Biochemist: The site on this carboxypeptidase regulatory-like domain-containing protein mixes exposed aromatic and aliphatic side chains with polar groups and charged loops. A binder has to cover the greasy parts without leaving the polar ones short of partners.

The target sequence is MPIITKPSSIPLATLLAGIALAGCQDSGPAIAPVSGTVTHHGKAVPNLTINFIPNNGRPSWGMTDSSGYYWLHWDEDHDGAEVGTHQVSVAFVPGSQGAESGRTKTPPATPAEQTAISSKYGIEKSPLILEVKPGSQTIDLKLD

The starting minibinder, 84 residues long, is SEERERLERLISLEKADDLIRQLREVMREIEGFPHLSRAYGRVLDSRLDFIEKRYGRVTLREQRGVLGTISSAREALAKARAAQ

Computed backbone of the complex, before any changes:
Amino acid sequence: MPIITKPSSIPLATLLAGIALAGCQDSGPAIAPVSGTVTHHGKAVPNLTINFIPNNGRPSWGMTDSSGYYWLHWDEDHDGAEVGTHQVSVAFVPGSQGAESGRTKTPPATPAEQTAISSKYGIEKSPLILEVKPGSQTIDLKLD
Amino acid sequence: SEERERLERLISLEKADDLIRQLREVMREIEGFPHLSRAYGRVLDSRLDFIEKRYGRVTLREQRGVLGTISSAREALAKARAAQ
């Protein structure tokens, strides 16, 4: 799938975000809770940072746990992402201590797996363009 | 009760240690990218803002060393973003 040829003109997403959430009628953007599971070839990917980057506004991020589960943080008071279109990319946690295997369900990704995932879905390389809709939602990432 | 307060303090210290670890990770990312993209610069800026504000909530005392490290990270990030 080619990248979206025109970055979404965010005025529409901004308007929809403001209208779609009745409880968020004041001045801030509409924030929707987002969580999900990240897999590569059917296996959970722990210790992976997930970045949701809107054209305008504040990025969201999360980090997968030992089960490959993540949820997004927006700011110190709100979890989730702004409603609208996001470029989604991933990055492995630098200097992670994979030898703490006694605490993780899933072994850390091997260097070869990290390279395969990063070469396709890493920062500035990821083809993922995803829509965040109003309301709580699950967005699973299959990084094959 | 006294036990509840003790548990809450231990949980707060654990959360503070995690935020310090996250701060070190952000510093390594900034230092490892000679040319940050604008998009990723925005992500790192948001993560630093989150760490700073959450760190203040999980400790009862301001620690000048940690705040100094956050300030240094902000300065390094600003320089990296300006070099683009």

How do they meet?

Structural biologist: Every structure and effect here comes from a computational assessment of the interface, not from measurement. The binder's second helix lies across the target's strand residues Asn51, Ile53 and Trp61, reaching the target's loops at Ile123 and Glu124 on one end and at Arg58 and Glu76 toward the other.

Biochemist: Ser46, in that helix, rests against target Arg58 and hydrogen bonds to it through the backbone. How does Ser46 to Ala change binding?

Structural biologist: It boosts predicted binding, and this variant becomes the parent, the design that further swaps build on. Alanine keeps both interactions with Arg58, though binder Ser37 stops packing against target Glu124. The hydroxyl appears unnecessary, and a methyl group may be cheaper to bury.

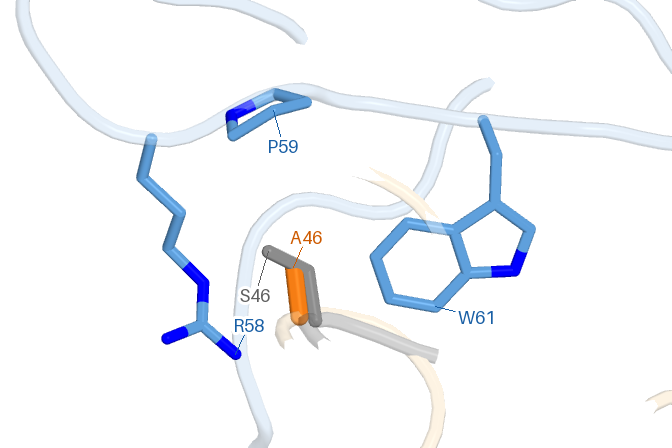
Ser46 to Ala near target Arg58, Pro59 and Trp61, with the old side chain gray, the new one orange and target residues blue. Each close-up shows one of several predicted models, with close polar atoms joined by dashes; the description keeps to bonds found in a majority of the models.

Biochemist: Phe50, a turn along, touches target Trp61, His73, Asp75 and Glu76. Is Phe50 to Asn likely to hurt?

Structural biologist: Yes, it is predicted to hurt, so the parent stays. Asparagine hydrogen bonds to target Arg58 and still touches Asp75, but gives up the ring's other partners. One polar link probably cannot replace that broad aromatic packing.

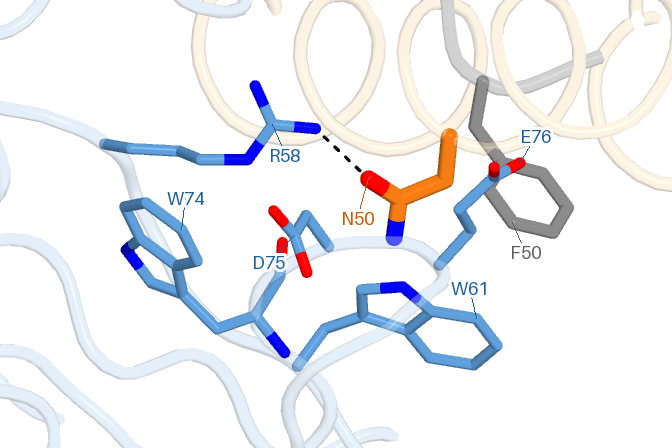
Phe50 to Asn near target Arg58, Trp61, Asp75 and Glu76, with the old binder laid onto the new pose.

Biochemist: Lys53, also in the second helix, lies against target Glu76. Up, down or flat after Lys53 to Val?

Structural biologist: Up, by a large predicted margin, and this is the new parent. Valine still touches Glu76, but the pose shifts. Binder Ala39 trades target Ile53 for Glu124, binder Val43 reaches target Ile123, and binder Arg47 hydrogen bonds to target Asn51, while binder Ala46 leaves target Arg58. The gain may come from this reseating, since the local contact alone doesn't explain it.

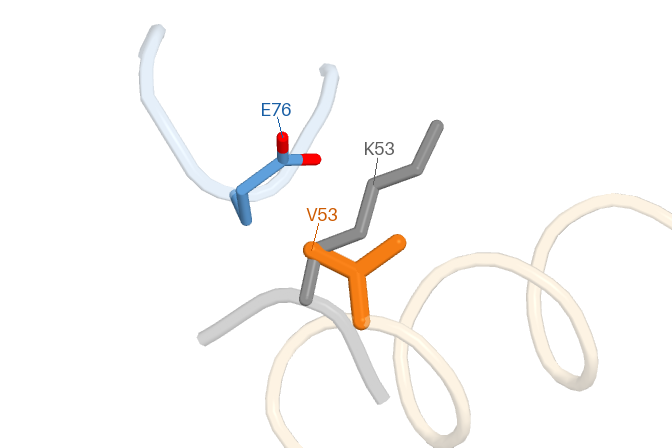
Lys53 to Val beside target Glu76.

Biochemist: In the binder's third helix, Arg64 hydrogen bonds to target Asn47, touches Val93 and forms a salt bridge with Glu100. What does Arg64 to Met do?

Structural biologist: It leaves predicted binding about as is, and the parent keeps arginine. Methionine lies against target Met63 and Val93, while binder Val43 loses target Asn51. Nonpolar packing may roughly repay the lost polar links.

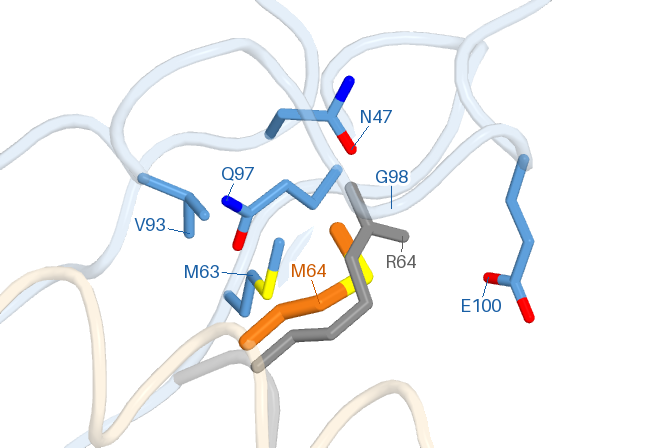
Arg64 to Met among target Asn47, Met63, Val93 and Glu100.

Biochemist: Back in the second helix, Arg47 hydrogen bonds to target Asn51 and leans on Trp61. Would Arg47 to Met harm the interaction?

Structural biologist: No, it is expected to help, and the swap is carried forward. Methionine keeps the Trp61 contact without the hydrogen bond. Binder Ala46 regains target Arg58 and binder Glu62 meets target His73, though binder Val43 leaves target Ile123. A flexible, uncharged chain plausibly covers the indole without the cost of partly burying a charge.

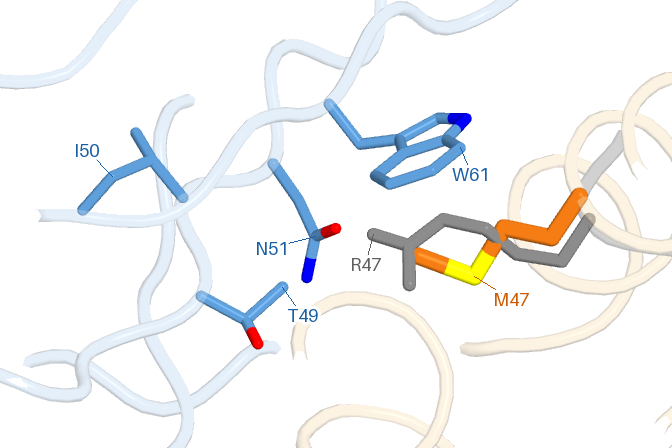
Arg47 to Met near target Thr49, Asn51 and Trp61.

Biochemist: With that methionine resting on target Trp61, is binding up, down or flat after Met47 to Tyr?

Structural biologist: Sharply down in the prediction, so methionine stays. The variant cannot be placed reliably on the target, leaving no new contacts to interpret. Perhaps a rigid ring cannot fit where arginine and methionine can bend.

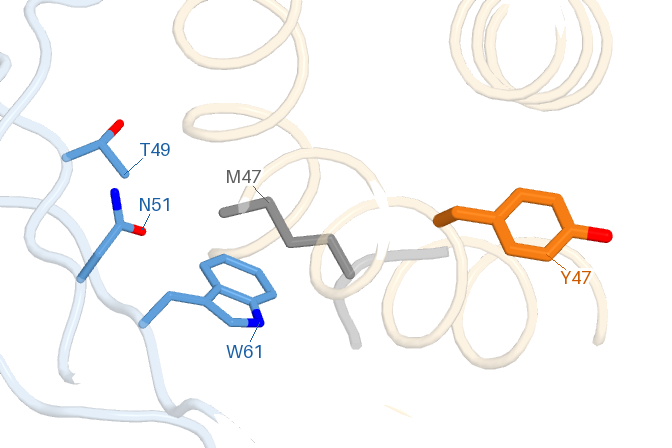
Met47 to Tyr, laid onto the parent's pose, near target Thr49, Asn51 and Trp61.

Biochemist: In this parent, binder Arg64 hydrogen bonds to target Asn47 and touches Met63 and Val93. How does Arg64 to Leu affect binding?

Structural biologist: Modelled binding hardly moves, and the swap is not kept. Leucine holds on to Met63 and Val93 but drops the hydrogen bond. As with methionine, a nonpolar chain seems able to stand in for arginine.

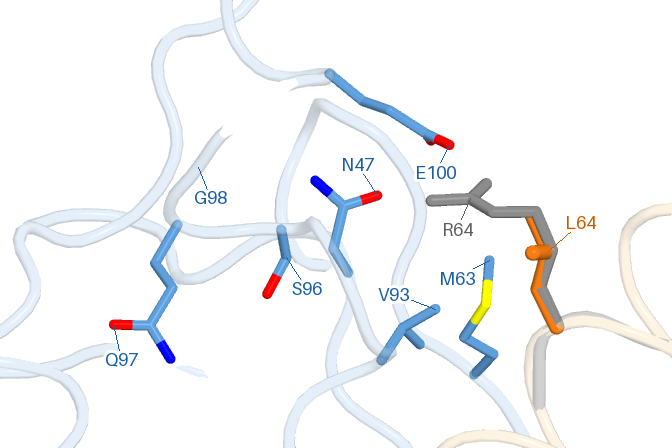
Arg64 to Leu among target Asn47, Met63, Val93 and Glu100.

Biochemist: Tyr40, early in the second helix, sits against target Ile123. Is Tyr40 to Trp likely to do damage?

Structural biologist: Yes, predicted binding weakens, and tyrosine remains. Tryptophan touches both target Ile123 and Glu124, but binder Val43 loses target Ile53, and binder Thr69 loses its hydrogen bond to target Asn51. The larger ring may lever nearby residues away from the strands.

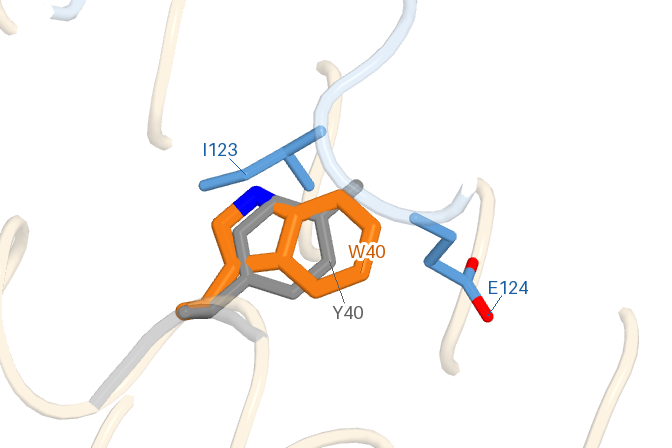
Tyr40 to Trp beside target Ile123 and Glu124.

Biochemist: Gly65, in the third helix, makes a backbone hydrogen bond to target Thr49. Up, down or flat for Gly65 to Leu?

Structural biologist: Far down, as computed, so the parent stands. Leucine touches target Thr49, Trp61, Gly62 and Met63, but the hydrogen bond goes. Binder Phe50 and Glu62 both lose target His73, and Glu62 also loses target Trp61. Glycine probably allows a close approach that leucine obstructs.

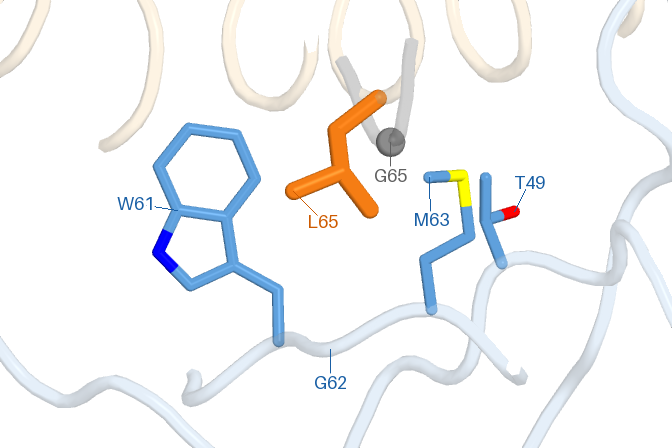
Gly65 to Leu near target Thr49, Trp61, Gly62 and Met63.

Biochemist: Binder Ala46 has its packing and backbone hydrogen bond with target Arg58. What does Ala46 to Leu do to binding?

Structural biologist: It erodes predicted binding severely, and alanine is retained. Leucine touches target Arg58 and Pro59 without the hydrogen bond. Binder Val43, Phe50 and Glu62 lose target Asn51, Glu76 and His73, respectively. Since serine and alanine both fit, the likely problem is bulk.

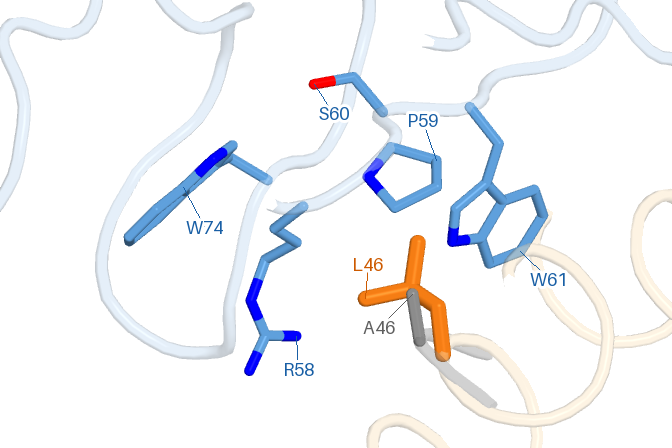
Ala46 to Leu near target Arg58, Pro59, Trp61 and Trp74.

Biochemist: Thr69, in the third helix, hydrogen bonds to target Asn51. Would Thr69 to Lys hurt?

Structural biologist: No, the predicted interaction stays about the same, and the parent is unchanged. Lysine also bonds to Asn51, although binder Ala39 loses target Glu124 and binder Arg61 loses its hydrogen bond to the backbone of target Met63. Either polar side chain apparently serves here.

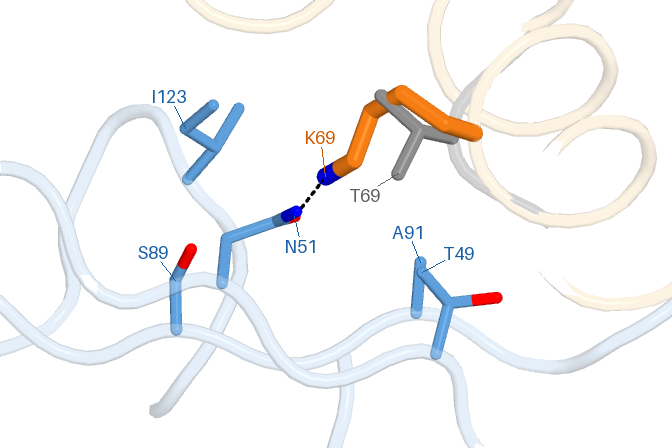
Thr69 to Lys near target Thr49, Asn51 and Ala91.

Biochemist: Returning to binder Tyr40 against target Ile123, is it up, down or flat with Tyr40 to Phe?

Structural biologist: Essentially flat in the prediction, so tyrosine stays. Phenylalanine touches target Ile123 and Glu124, as tryptophan does, but without the losses elsewhere. That suggests ring size matters more than the hydroxyl.

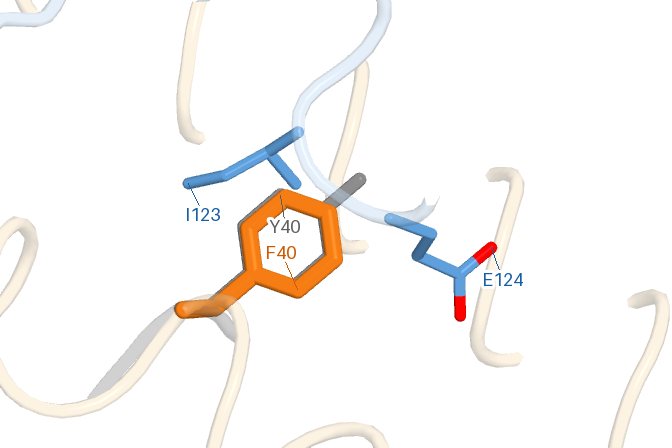
Tyr40 to Phe beside target Ile123 and Glu124.

Biochemist: Ser71, in the third helix, contacts target Pro94. How does Ser71 to Glu change things?

Structural biologist: It leaves computed binding much as it is, and is not adopted. Glutamate also touches Pro94 and gains no charged partner, so its carboxylate probably faces solvent.

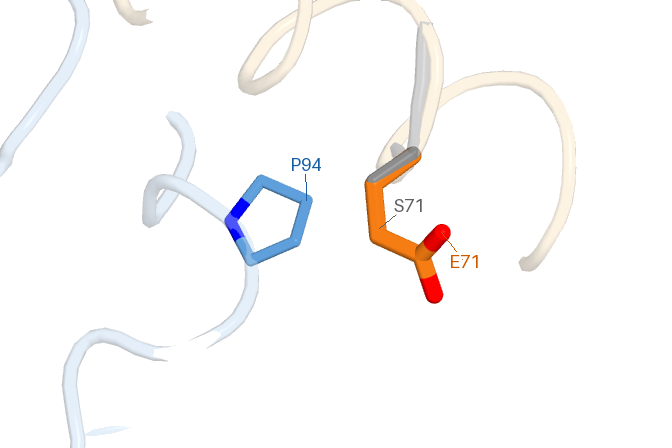
Ser71 to Glu beside target Pro94.

Biochemist: Binder Val53 rests against target Glu76. Is Val53 to Ile likely to weaken binding?

Structural biologist: No, it is expected to stay about level, and valine remains. Isoleucine makes the same contact, so both branched side chains seem to do one job, with the extra carbon adding little.

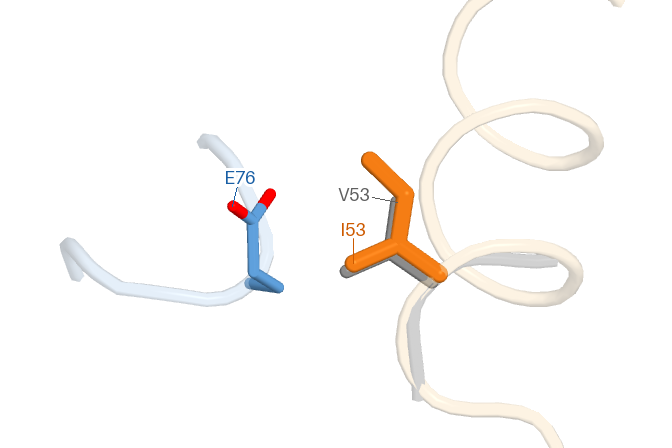
Val53 to Ile beside target Glu76.

Biochemist: Ser72, in the third helix, only grazes target Ala91. Up, down or flat after Ser72 to Ala?

Structural biologist: About flat, as modelled, and the parent keeps serine. Alanine's contact with Ala91 is just as faint, so neither residue appears to contribute much.

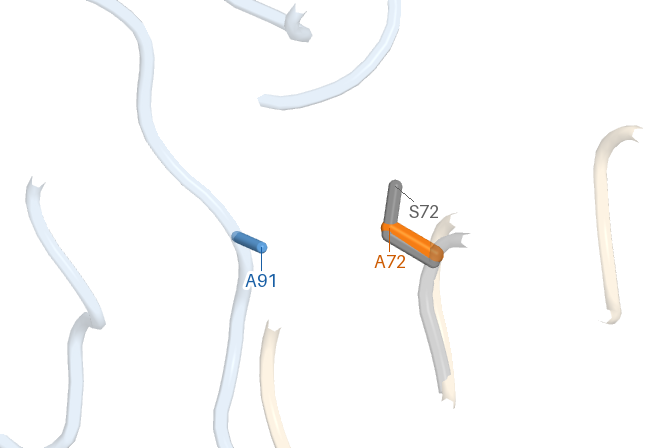
Ser72 to Ala near target Ala91.

Biochemist: Ala39, early in the second helix, touches target Glu124. What is the effect of Ala39 to Trp?

Structural biologist: It greatly erodes predicted binding, so alanine stays. No dependable arrangement of the complex emerges, and contacts cannot supply a reason. The indole may simply be too large for the space beside that target loop.

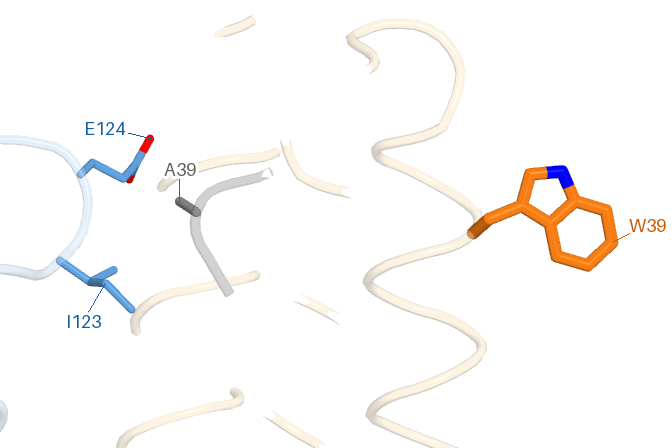
Ala39 to Trp, laid onto the parent's pose, near target Ile123 and Glu124.

Biochemist: Which design comes out best overall?

Structural biologist: The one carrying Ser46 to Ala, Lys53 to Val and Arg47 to Met, all in the second helix. Its interface is modelled with confidence, and its predicted binding is far better than the starting design's.

Its sequence is SEERERLERLISLEKADDLIRQLREVMREIEGFPHLSRAYGRVLDAMLDFIEVRYGRVTLREQRGVLGTISSAREALAKARAAQ

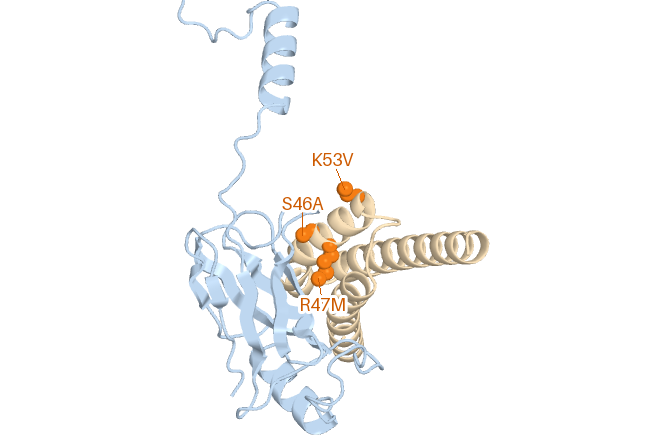
The whole final complex, with the target pale blue, the binder pale orange and the side chains that differ from the start as orange spheres.

Biochemist: What does this target want from a binder?

Structural biologist: The predictions favor nonpolar cover for target Trp61, supplied by binder Met47, Phe50 and Val66, with a flexible chain at position 47 and an aromatic ring at 50. They also favor valine or isoleucine at binder position 53, against target Glu76, and a single ring at position 40, against target Ile123. Binder Val43 covers target Asn51, Ile53 and Pro59.

Polar links surround that packing. Binder Arg42 bonds to the backbone of target Pro54 and Gly57, binder Asp49 pairs with target Arg58, and binder Arg61 bonds to the backbone of target Met63, though no swap tests these directly. Binder positions 64, 69, 71 and 72 accept the alternatives tried without clear gain.

Above all, the predictions favor small residues where the helices seem to approach the target closely, at binder Ala39, Ala46 and Gly65. They argue against bulk there, against tyrosine at 47 or tryptophan at 40, and against trading the ring at 50 for a small polar group. A larger side chain can touch more of this target and still lower predicted binding, probably by costing its neighbors their contacts.